Designing an antibody Fv against the toxin RelE

The surface of the bacterial toxin RelE that this antibody Fv covers has two parts: a helix rich in positively charged side chains, and a largely hydrophobic patch where strands meet a helix near the C-terminus.

RelE sequence: MRHCRMIKFMKTKPITVVETSVFTRRADKILGEEGRKAVIDFLANNPLAGDEIPETGGVRKVRISARGKGKSGGARVIYYYLDDDMPLFALLIYGKDEQDDMTAEQKKIVSKLAASIKGSHRRRKVK

Starting Fv: VH: QVQLQESGAEVMKPGASVKISCKATGYTYTSGSMEWMKQRPGGGLEYIGEIDPGSGSTYYNEKFKGKATFTADTSSNTAYMQLSSLTSEDSAVYYCAREYFIDEYWGQGTTLTVSS VL: DIELTQSPATLSVTPGDSVSLSCRASQSLYILIHWYQQKSHEPPRLLIKYASILSSGIPSRFSGSGSGTDFTLSINSVETEDFGMYFCGQALKKPKTFGGGTKLEIK

This is the structural model for those sequences.
């Protein structure tokens, strides 16, 4: 038991991140391929870094720095993370110079995605 | 309201090349990628690849490398697919498609017939 | 490439019947699968995205379920306009791939 405390902290491993096609295309455009990979690595190691967005069923938003090119405020990554028994889902990304928050349509879409993901996970656990 | 209009049907001889166009209306053309699909008689759908018209970046399914070449003209909101060295195996309906948010929009299809 | 296997190849039904169409993937897609309807001489039409989310304007008699490798499209009380081809397509990895299709035809 006692060595489990040390082993548990040293045995933390990244979770799998699954990207929607919309996220992949937008992240490549906003951050470049290397920037997208860095964001994916960051989320894989820090799934709770983002704040939950109210009324979305657990969708989170995290601010990511956009390097160079005179951009201010960086980018916002919208993702869903329930627990370590499933992947983290990278859903959307937008630049701060494009939007401050998700549009009502975007929020509706990501909420539906979160619900679908959660529903499929619940069925697995019941079994 | 995104709409995709493809060029008309083509009848070509083996060995020729053809260029199929797909004009987008309703949204800013540079906001997403244009995808291309092939459907032979009998129904199977194949993904050929895609182009990001804003950056010019392309992806080709390995099966279609050397066969298909994508270009885009942002001033006219039109994507193009050129098929080279045509054979009877290229006879099919070709679709352009575009993902916007979570939805997909498809062109009406371009029928290509390759015969001697 | 990710292979998608649809079954049955053909499904003959009478309007009013309820049916289920199967799509099985060669590897886990999680929920990154879409369902398309294609009627004669028309382009494919997106019905369901991400396994279970109905596309705009699609009647509620269509529903989708499953995750991982096994997915189902269900049609509750088939109507005459529902006859045609149905494809599943995966959105996890490039190249995108499609199932061989299920033909829904009148009995």
């Amino acid at each position: 038991m006692r060595h489990c405390r040390m082993i548990k902290f040293m045995k933390t491993k990244p979770i799998t991140v699954v990207e929607t096609s919309v996220f992949t295309r937008r992240a490549d455009k906003i951050l470049g391929e290397e920037g997208r990979k860095a964001v994916i690595d960051f989320l894989a190691n820090n799934p709770l870094a983002g704040d939950e967005i109210p009324e979305t069923g657990g969708v989170r938003k995290v601010r990511i720095s956009a390097r160079g090119k005179g951009k201010s405020g960086g980018a916002r990554v919208i993702y869903y993370y329930l627990d370590d028994d499933m992947p983290l889902f990278a859903l959307l990304i937008y630049g701060k110079d494009e939007q401050d928050d998700m549009t009502a349509e975007q929020k509706k879409i990501v909420s539906k995605l979160a619900a679908s993901i959660k529903g499929s996970h619940r069925r697995r656990k019941v079994k | 309201q995104v709409q995709l209009q493809e060029s008309g049907a083509e009848v070509m001889k083996p060995g020729a090349s053809v260029k199929i166009s797909c004009k987008a209306t309703g949204y800013t053309y540079t906001s997403g990628s244009m995808e291309w699909m092939k459907q032979r008689p009998g129904g199977g759908l194949e993904y050929i690849g895609e182009i990001d018209p804003g950056s010019g970046s392309t992806y080709y399914n390995e099966k279609f490398k050397g066969k298909a070449t994508f270009t885009a003209d942002t001033s006219s909101n039109t994507a193009y697919m050129q098929l080279s060295s045509l054979t009877s195996e290229d006879s099919a309906v070709y679709y352009c498609a575009r993902e916007y948010f979570i939805d997909e929009y498809w062109g009406q299809g371009t029928t290509l017939t390759v015969s001697s | 490439d990710i292979e998608l296997t649809q079954s049955p190849a053909t499904l003959s039904v009478t309007p009013g019947d309820s049916v289920s169409l199967s799509c099985r993937a060669s590897q886990s897609l999680y929920i990154l699968i879409h369902w398309y309807q294609q009627k004669s001489h028309e382009p494919p039409r997106l019905l369901i995205k991400y396994a279970s989310i109905l596309s705009s304007g699609i009647p509620s008699r269509f529903s989708g379920s499953g995750s991982g490798t096994d997915f189902t499209l269900s049609i509750n009380s088939v109507e005459t306009e529902d006859f045609g081809m149905y494809f599943c397509g995966q959105a996890l990895k490039k190249p995108k791939t499609f199932g061989g299709g299920t033909k829904l035809e009148i009995k």

All structures and binding effects here are a model's predictions, so experiments could show something different. Numbering runs sequentially along each chain, not by an antibody scheme. Binder residues are marked heavy-chain or light-chain, and all others belong to RelE.

At the start, heavy-chain E35, E50 and E99 form salt bridges with RelE R25, and heavy-chain D52 pairs with K29. CDR-H3, CDR-L1 and CDR-L2 cover the hydrophobic patch. Each variant is made from the incumbent, the best design so far, and compared with it.

1. What does heavy-chain G32Y do in CDR-H1? Its predicted effect is positive, and the variant becomes the incumbent. Neither glycine nor tyrosine holds a steady contact with RelE, but other contacts rearrange: heavy-chain Y100 meets V22, while heavy-chain I102 leaves I109. The benefit may be indirect, perhaps because replacing glycine restricts the loop's movement.

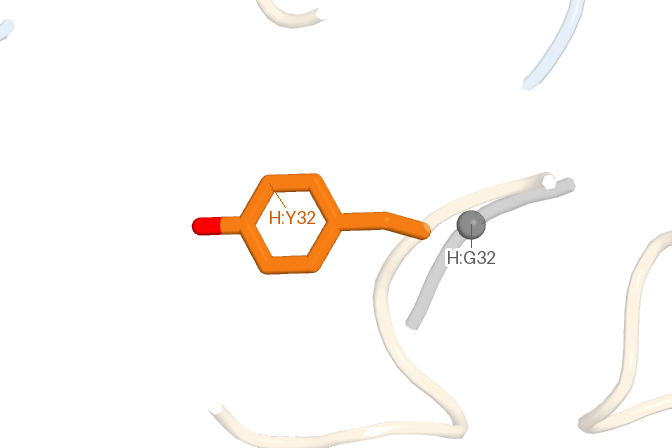
Heavy-chain G32Y, with the old residue gray and the new one orange; target residues, blue in close-ups, are too distant to appear here. Each close-up shows one of several predicted models, with close polar atoms joined by dashes; the description keeps to bonds found in a majority of the models.

2. How do heavy-chain S33K, E99D and I102Y fare together with light-chain Y30S? Predicted binding is much weaker. The shorter acid at heavy-chain 99 loses S21 and R25, and serine at light-chain 30 only grazes V18, where tyrosine lay against V18 and P87. The Fv shifts, and heavy-chain E35 and E50 also lose their salt bridges to R25. No single substitution can be blamed.

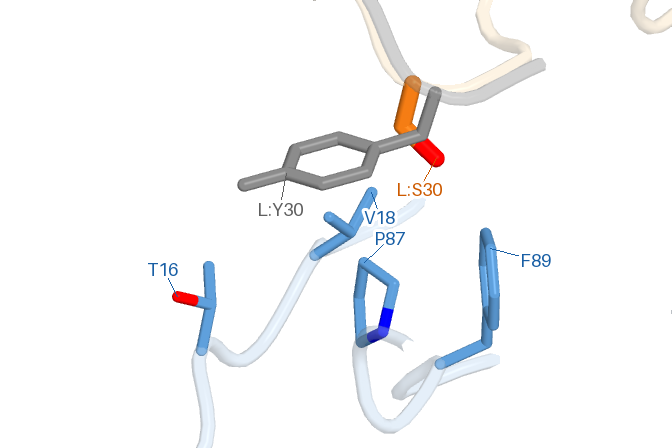
Light-chain Y30S with RelE T16, V18, P87 and F89.

3. What happens with heavy-chain S33I alone? The variant is far less likely to bind, by the model. Both serine and isoleucine rest against R25, and contacts are even added elsewhere, so the contacts do not explain the result. A branched hydrophobic side chain may fit poorly beside the charged groups around R25.

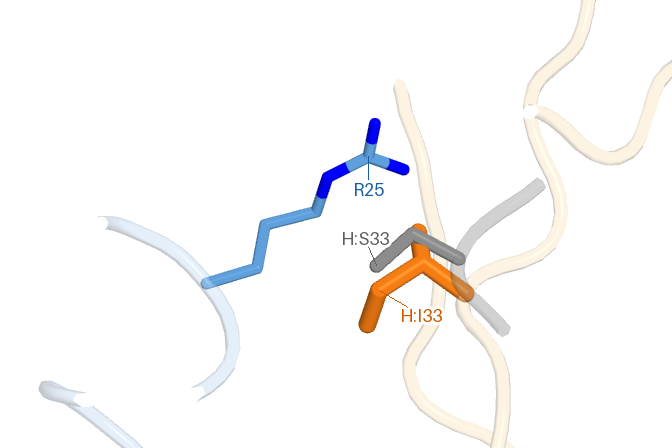
Heavy-chain S33I with RelE R25.

4. How does light-chain Y30L affect the design? It is predicted to weaken binding greatly. The CDR-L1 tyrosine packs against V18 and P87, whereas leucine only brushes these and F89, and the Fv changes position. Hydrophobicity alone seems insufficient here, and the patch may need the reach and flat face of the ring.

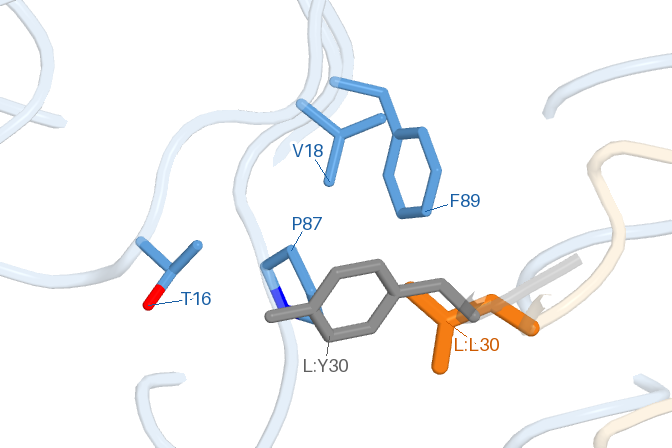
Light-chain Y30L with RelE T16, V18, P87 and F89.

5. What comes of combining heavy-chain D52G and E99D with light-chain L92V and K96F? The predicted effect is strongly negative. In the incumbent, the two heavy-chain acids pair with K29 and R25, light-chain L92 touches V18, and light-chain K96 lies near R25. The model cannot place the variant reliably, so its contacts are unknown, though disrupted charge pairing is a plausible cause.

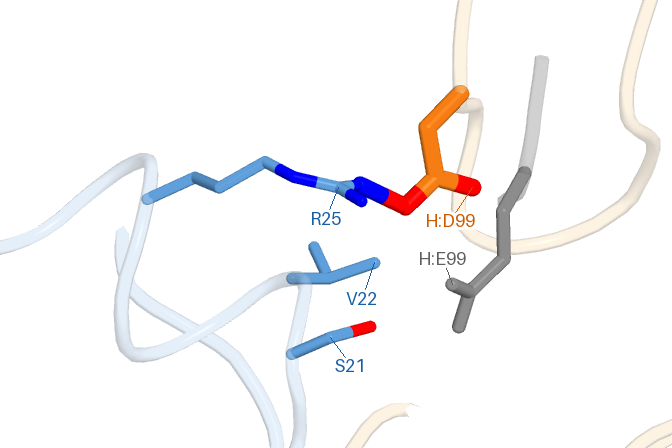
Heavy-chain E99D with RelE S21, V22 and R25.

6. What does heavy-chain Y29F do? Predicted binding is essentially unchanged, and the incumbent stays. Neither ring at this CDR-H1 position has a lasting contact with RelE, which may be why removing the hydroxyl matters little.

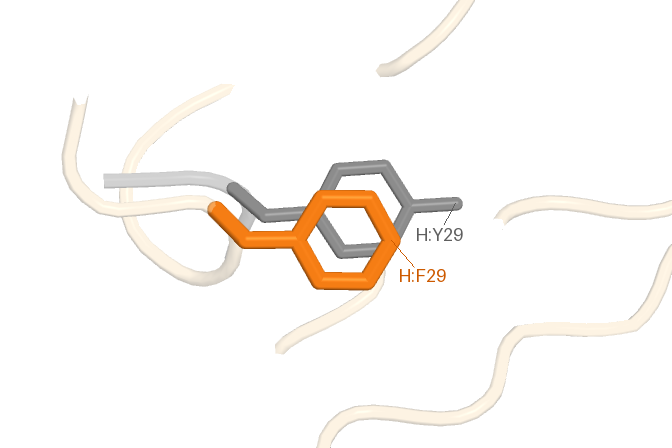
Heavy-chain Y29F, with no RelE residue near enough to draw.

7. How does heavy-chain F101W fare in CDR-H3? Predicted binding is weaker. Phenylalanine sits among T20, V22, L91, L92, I109 and L113. Tryptophan gains Q106 and V110 but gives up T20, L91 and L113, suggesting that the larger ring seats less well in this hydrophobic hollow.

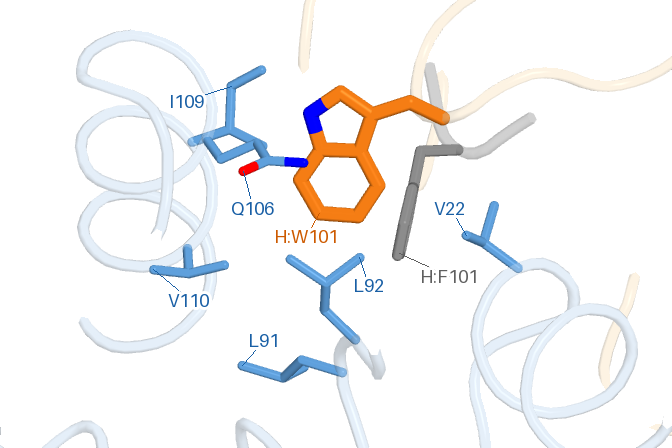
Heavy-chain F101W, with the old binder laid onto the new pose, among RelE V22, L91, L92, Q106, I109 and V110.

8. What follows from heavy-chain E50I in CDR-H2? The substitution is predicted to weaken binding sharply. Isoleucine still touches R25 but cannot form the glutamate's salt bridge. As the only substitution here, it suggests that this arginine needs charge pairing more than nonpolar contact.

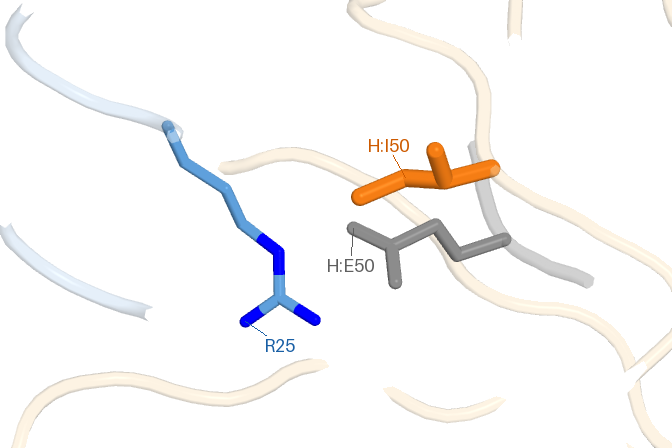
Heavy-chain E50I with RelE R25.

9. What happens with heavy-chain Y100T in CDR-H3? Predicted binding is stronger, making this variant the incumbent. Threonine keeps little of the tyrosine's contact with V22. However, heavy-chain E99 now lies against V22, heavy-chain E50 packs against R25, and heavy-chain S31 gains a backbone hydrogen bond to R26. Some other packing is lost, but the smaller side chain may let its neighbours settle better on the charged helix.

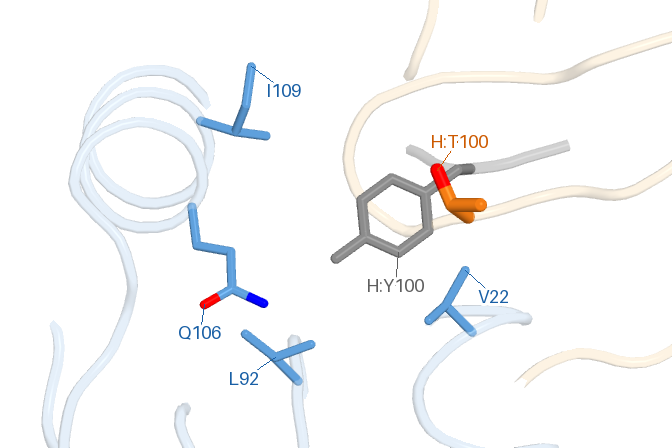
Heavy-chain Y100T with RelE V22, L92, Q106 and I109.

10. How does light-chain S52A fare in CDR-L2? The predicted effect is neutral, so it is not carried forward. Alanine loses the serine's hydrogen bond to S116 and only skims that residue. The bond apparently adds little, as is common when water can serve as a replacement partner.

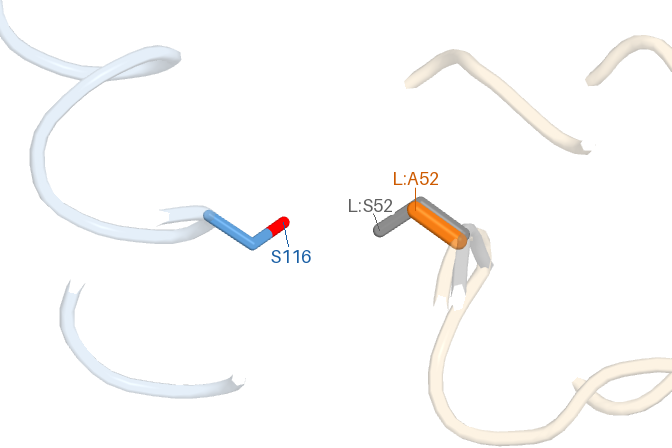
Light-chain S52A with RelE S116.

11. What do heavy-chain T30R, E35L, D52L and E99G do together? By the model, the variant is much less likely to bind. The leucines touch R25 and K29 where acids formed salt bridges, glycine loses S21, V22 and R25, and the backbone hydrogen bond between heavy-chain 30 and K29 disappears. The Fv also moves. Removing three acids opposite a basic helix is a likely cause, although their separate roles are unresolved.

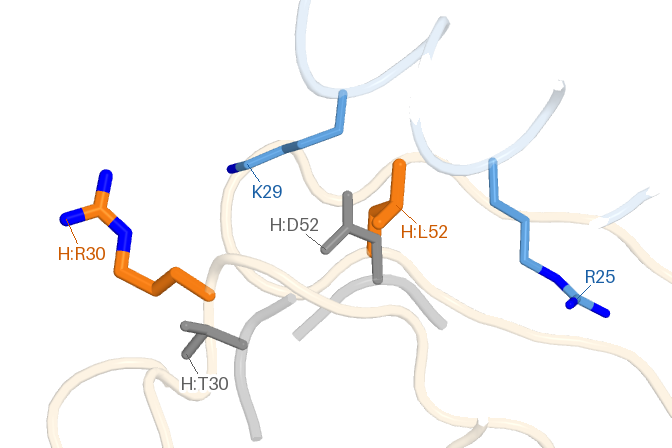
Heavy-chain D52L and T30R with RelE R25 and K29.

12. What about heavy-chain S31V, D52N and E99Y with light-chain Y30F? Predicted binding is far weaker. The original heavy-chain residues bond with R26, K29, S21 and R25, while the light-chain tyrosine covers V18, P87 and F89. No dependable arrangement emerges for the variant, so it cannot show whether the tyrosine's hydroxyl matters in itself.

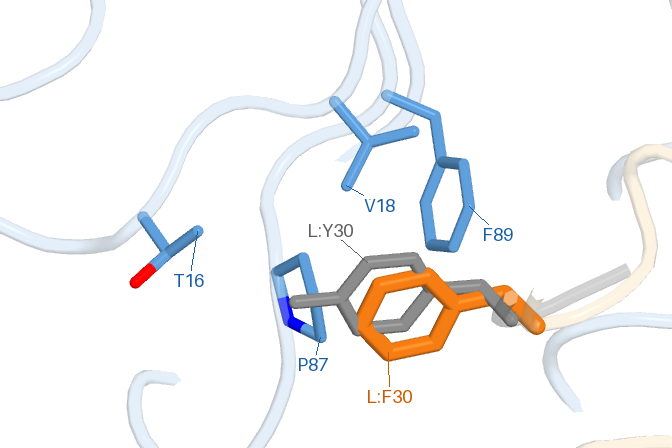
Light-chain Y30F with RelE T16, V18, P87 and F89.

13. What does light-chain K96A do in CDR-L3? It leaves predicted binding about level, and the incumbent stays. Lysine puts a positive charge near R25, while alanine makes no steady contact. Removing that apparent repulsion is evidently not enough to help.

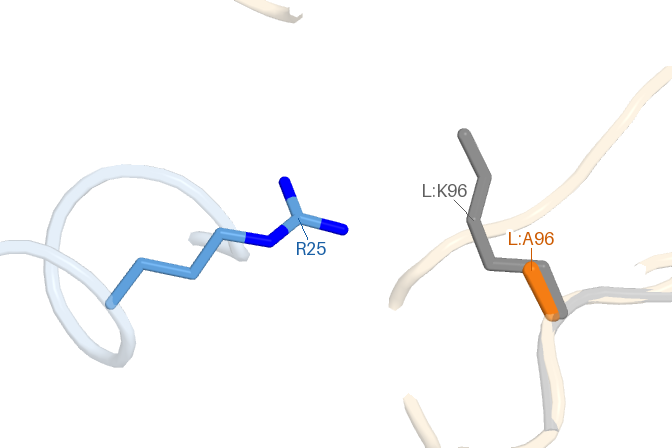
Light-chain K96A with RelE R25.

14. How does heavy-chain F101V affect the design? The predicted effect is large and negative. Valine keeps L92 and I109 but trades Q106, V110 and L113 for V22 and L91. The Fv shifts, and heavy-chain E35 loses its salt bridge to R25. Taken with the tryptophan result, this suggests that phenylalanine best matches the hollow's size and shape.

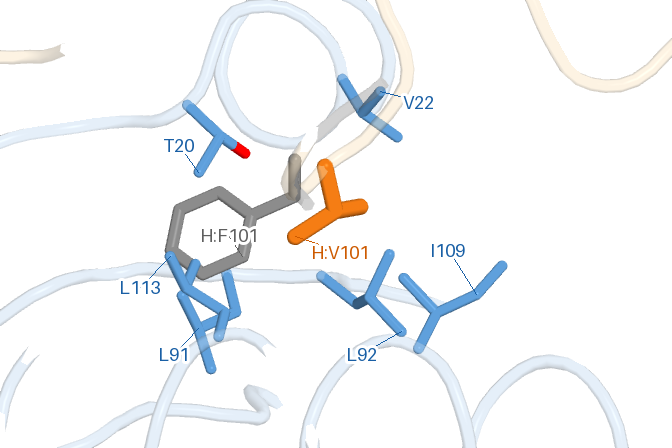
Heavy-chain F101V, with the old binder laid onto the new pose, among RelE T20, V22, L91, L92, I109 and L113.

15. What comes of heavy-chain I102S with light-chain I31V, P95H and K96F? The set is predicted to strengthen binding, and all four substitutions enter the incumbent. Phenylalanine lies against R25 in place of a like charge, and aromatic rings often pair well with arginine. Serine loosens the contact with E105 and Q106, valine loosens that with I117, and light-chain 95 has no steady contact before or after. The gain belongs to the set as a whole.

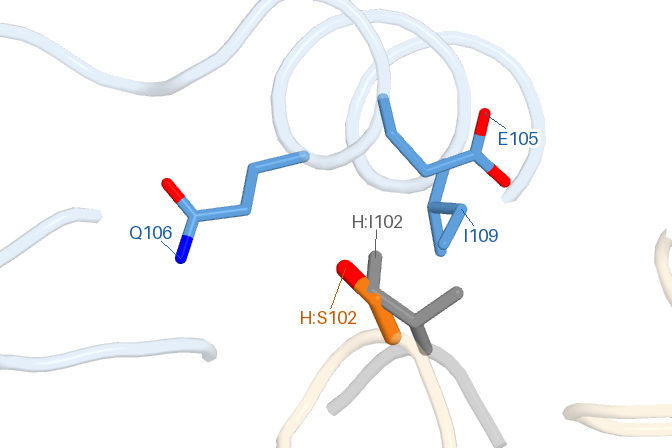
Heavy-chain I102S with RelE E105, Q106 and I109.

16. What happens with light-chain F96I? The variant is about as likely to bind, by the model, and the incumbent stays. Isoleucine only grazes R25, where phenylalanine packed against it. This argues against crediting the previous gain to the ring's contact alone.

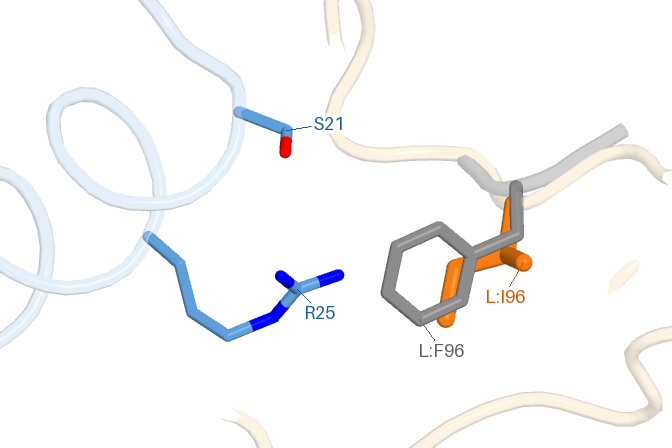
Light-chain F96I with RelE S21 and R25.

The best design overall is variant 15, whose predicted binding is much stronger than that of the starting Fv. It carries heavy-chain G32Y, Y100T and I102S, with light-chain I31V, P95H and K96F.

Final Fv: VH: QVQLQESGAEVMKPGASVKISCKATGYTYTSYSMEWMKQRPGGGLEYIGEIDPGSGSTYYNEKFKGKATFTADTSSNTAYMQLSSLTSEDSAVYYCARETFSDEYWGQGTTLTVSS VL: DIELTQSPATLSVTPGDSVSLSCRASQSLYVLIHWYQQKSHEPPRLLIKYASILSSGIPSRFSGSGSGTDFTLSINSVETEDFGMYFCGQALKKHFTFGGGTKLEIK

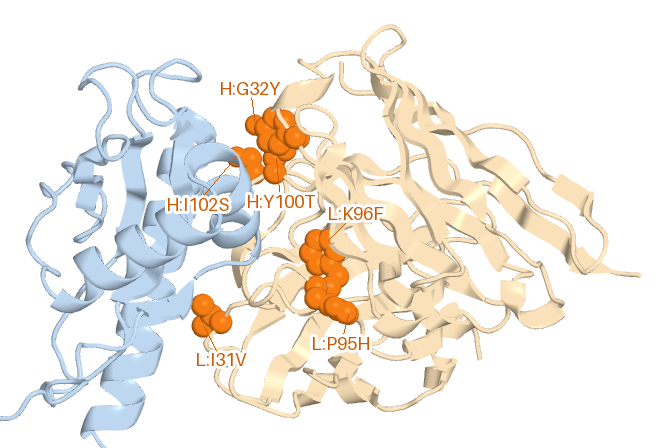
The whole final complex, with RelE pale blue, the Fv pale orange and the side chains that differ from the start as orange spheres.

Against RelE's basic helix, the predictions favor acids: heavy-chain E35, E50 and E99 around R25, and heavy-chain D52 beside K29. The evidence is clearest for heavy-chain E50, since the others change only in combinations. On the hydrophobic patch, they favor phenylalanine at heavy-chain 101, between the strands and the C-terminal helix, and tyrosine at light-chain 30, over V18, P87 and F89.

Around these anchors, the model prefers tyrosine at heavy-chain 32, a small serine at heavy-chain 33 and threonine at heavy-chain 100. It tolerates the single substitutions tried at heavy-chain 29 and at light-chain 52 and 96. The predictions argue against swapping the acids for hydrophobic residues, adding bulk at heavy-chain 33, shrinking either aromatic anchor, or enlarging heavy-chain F101 to tryptophan.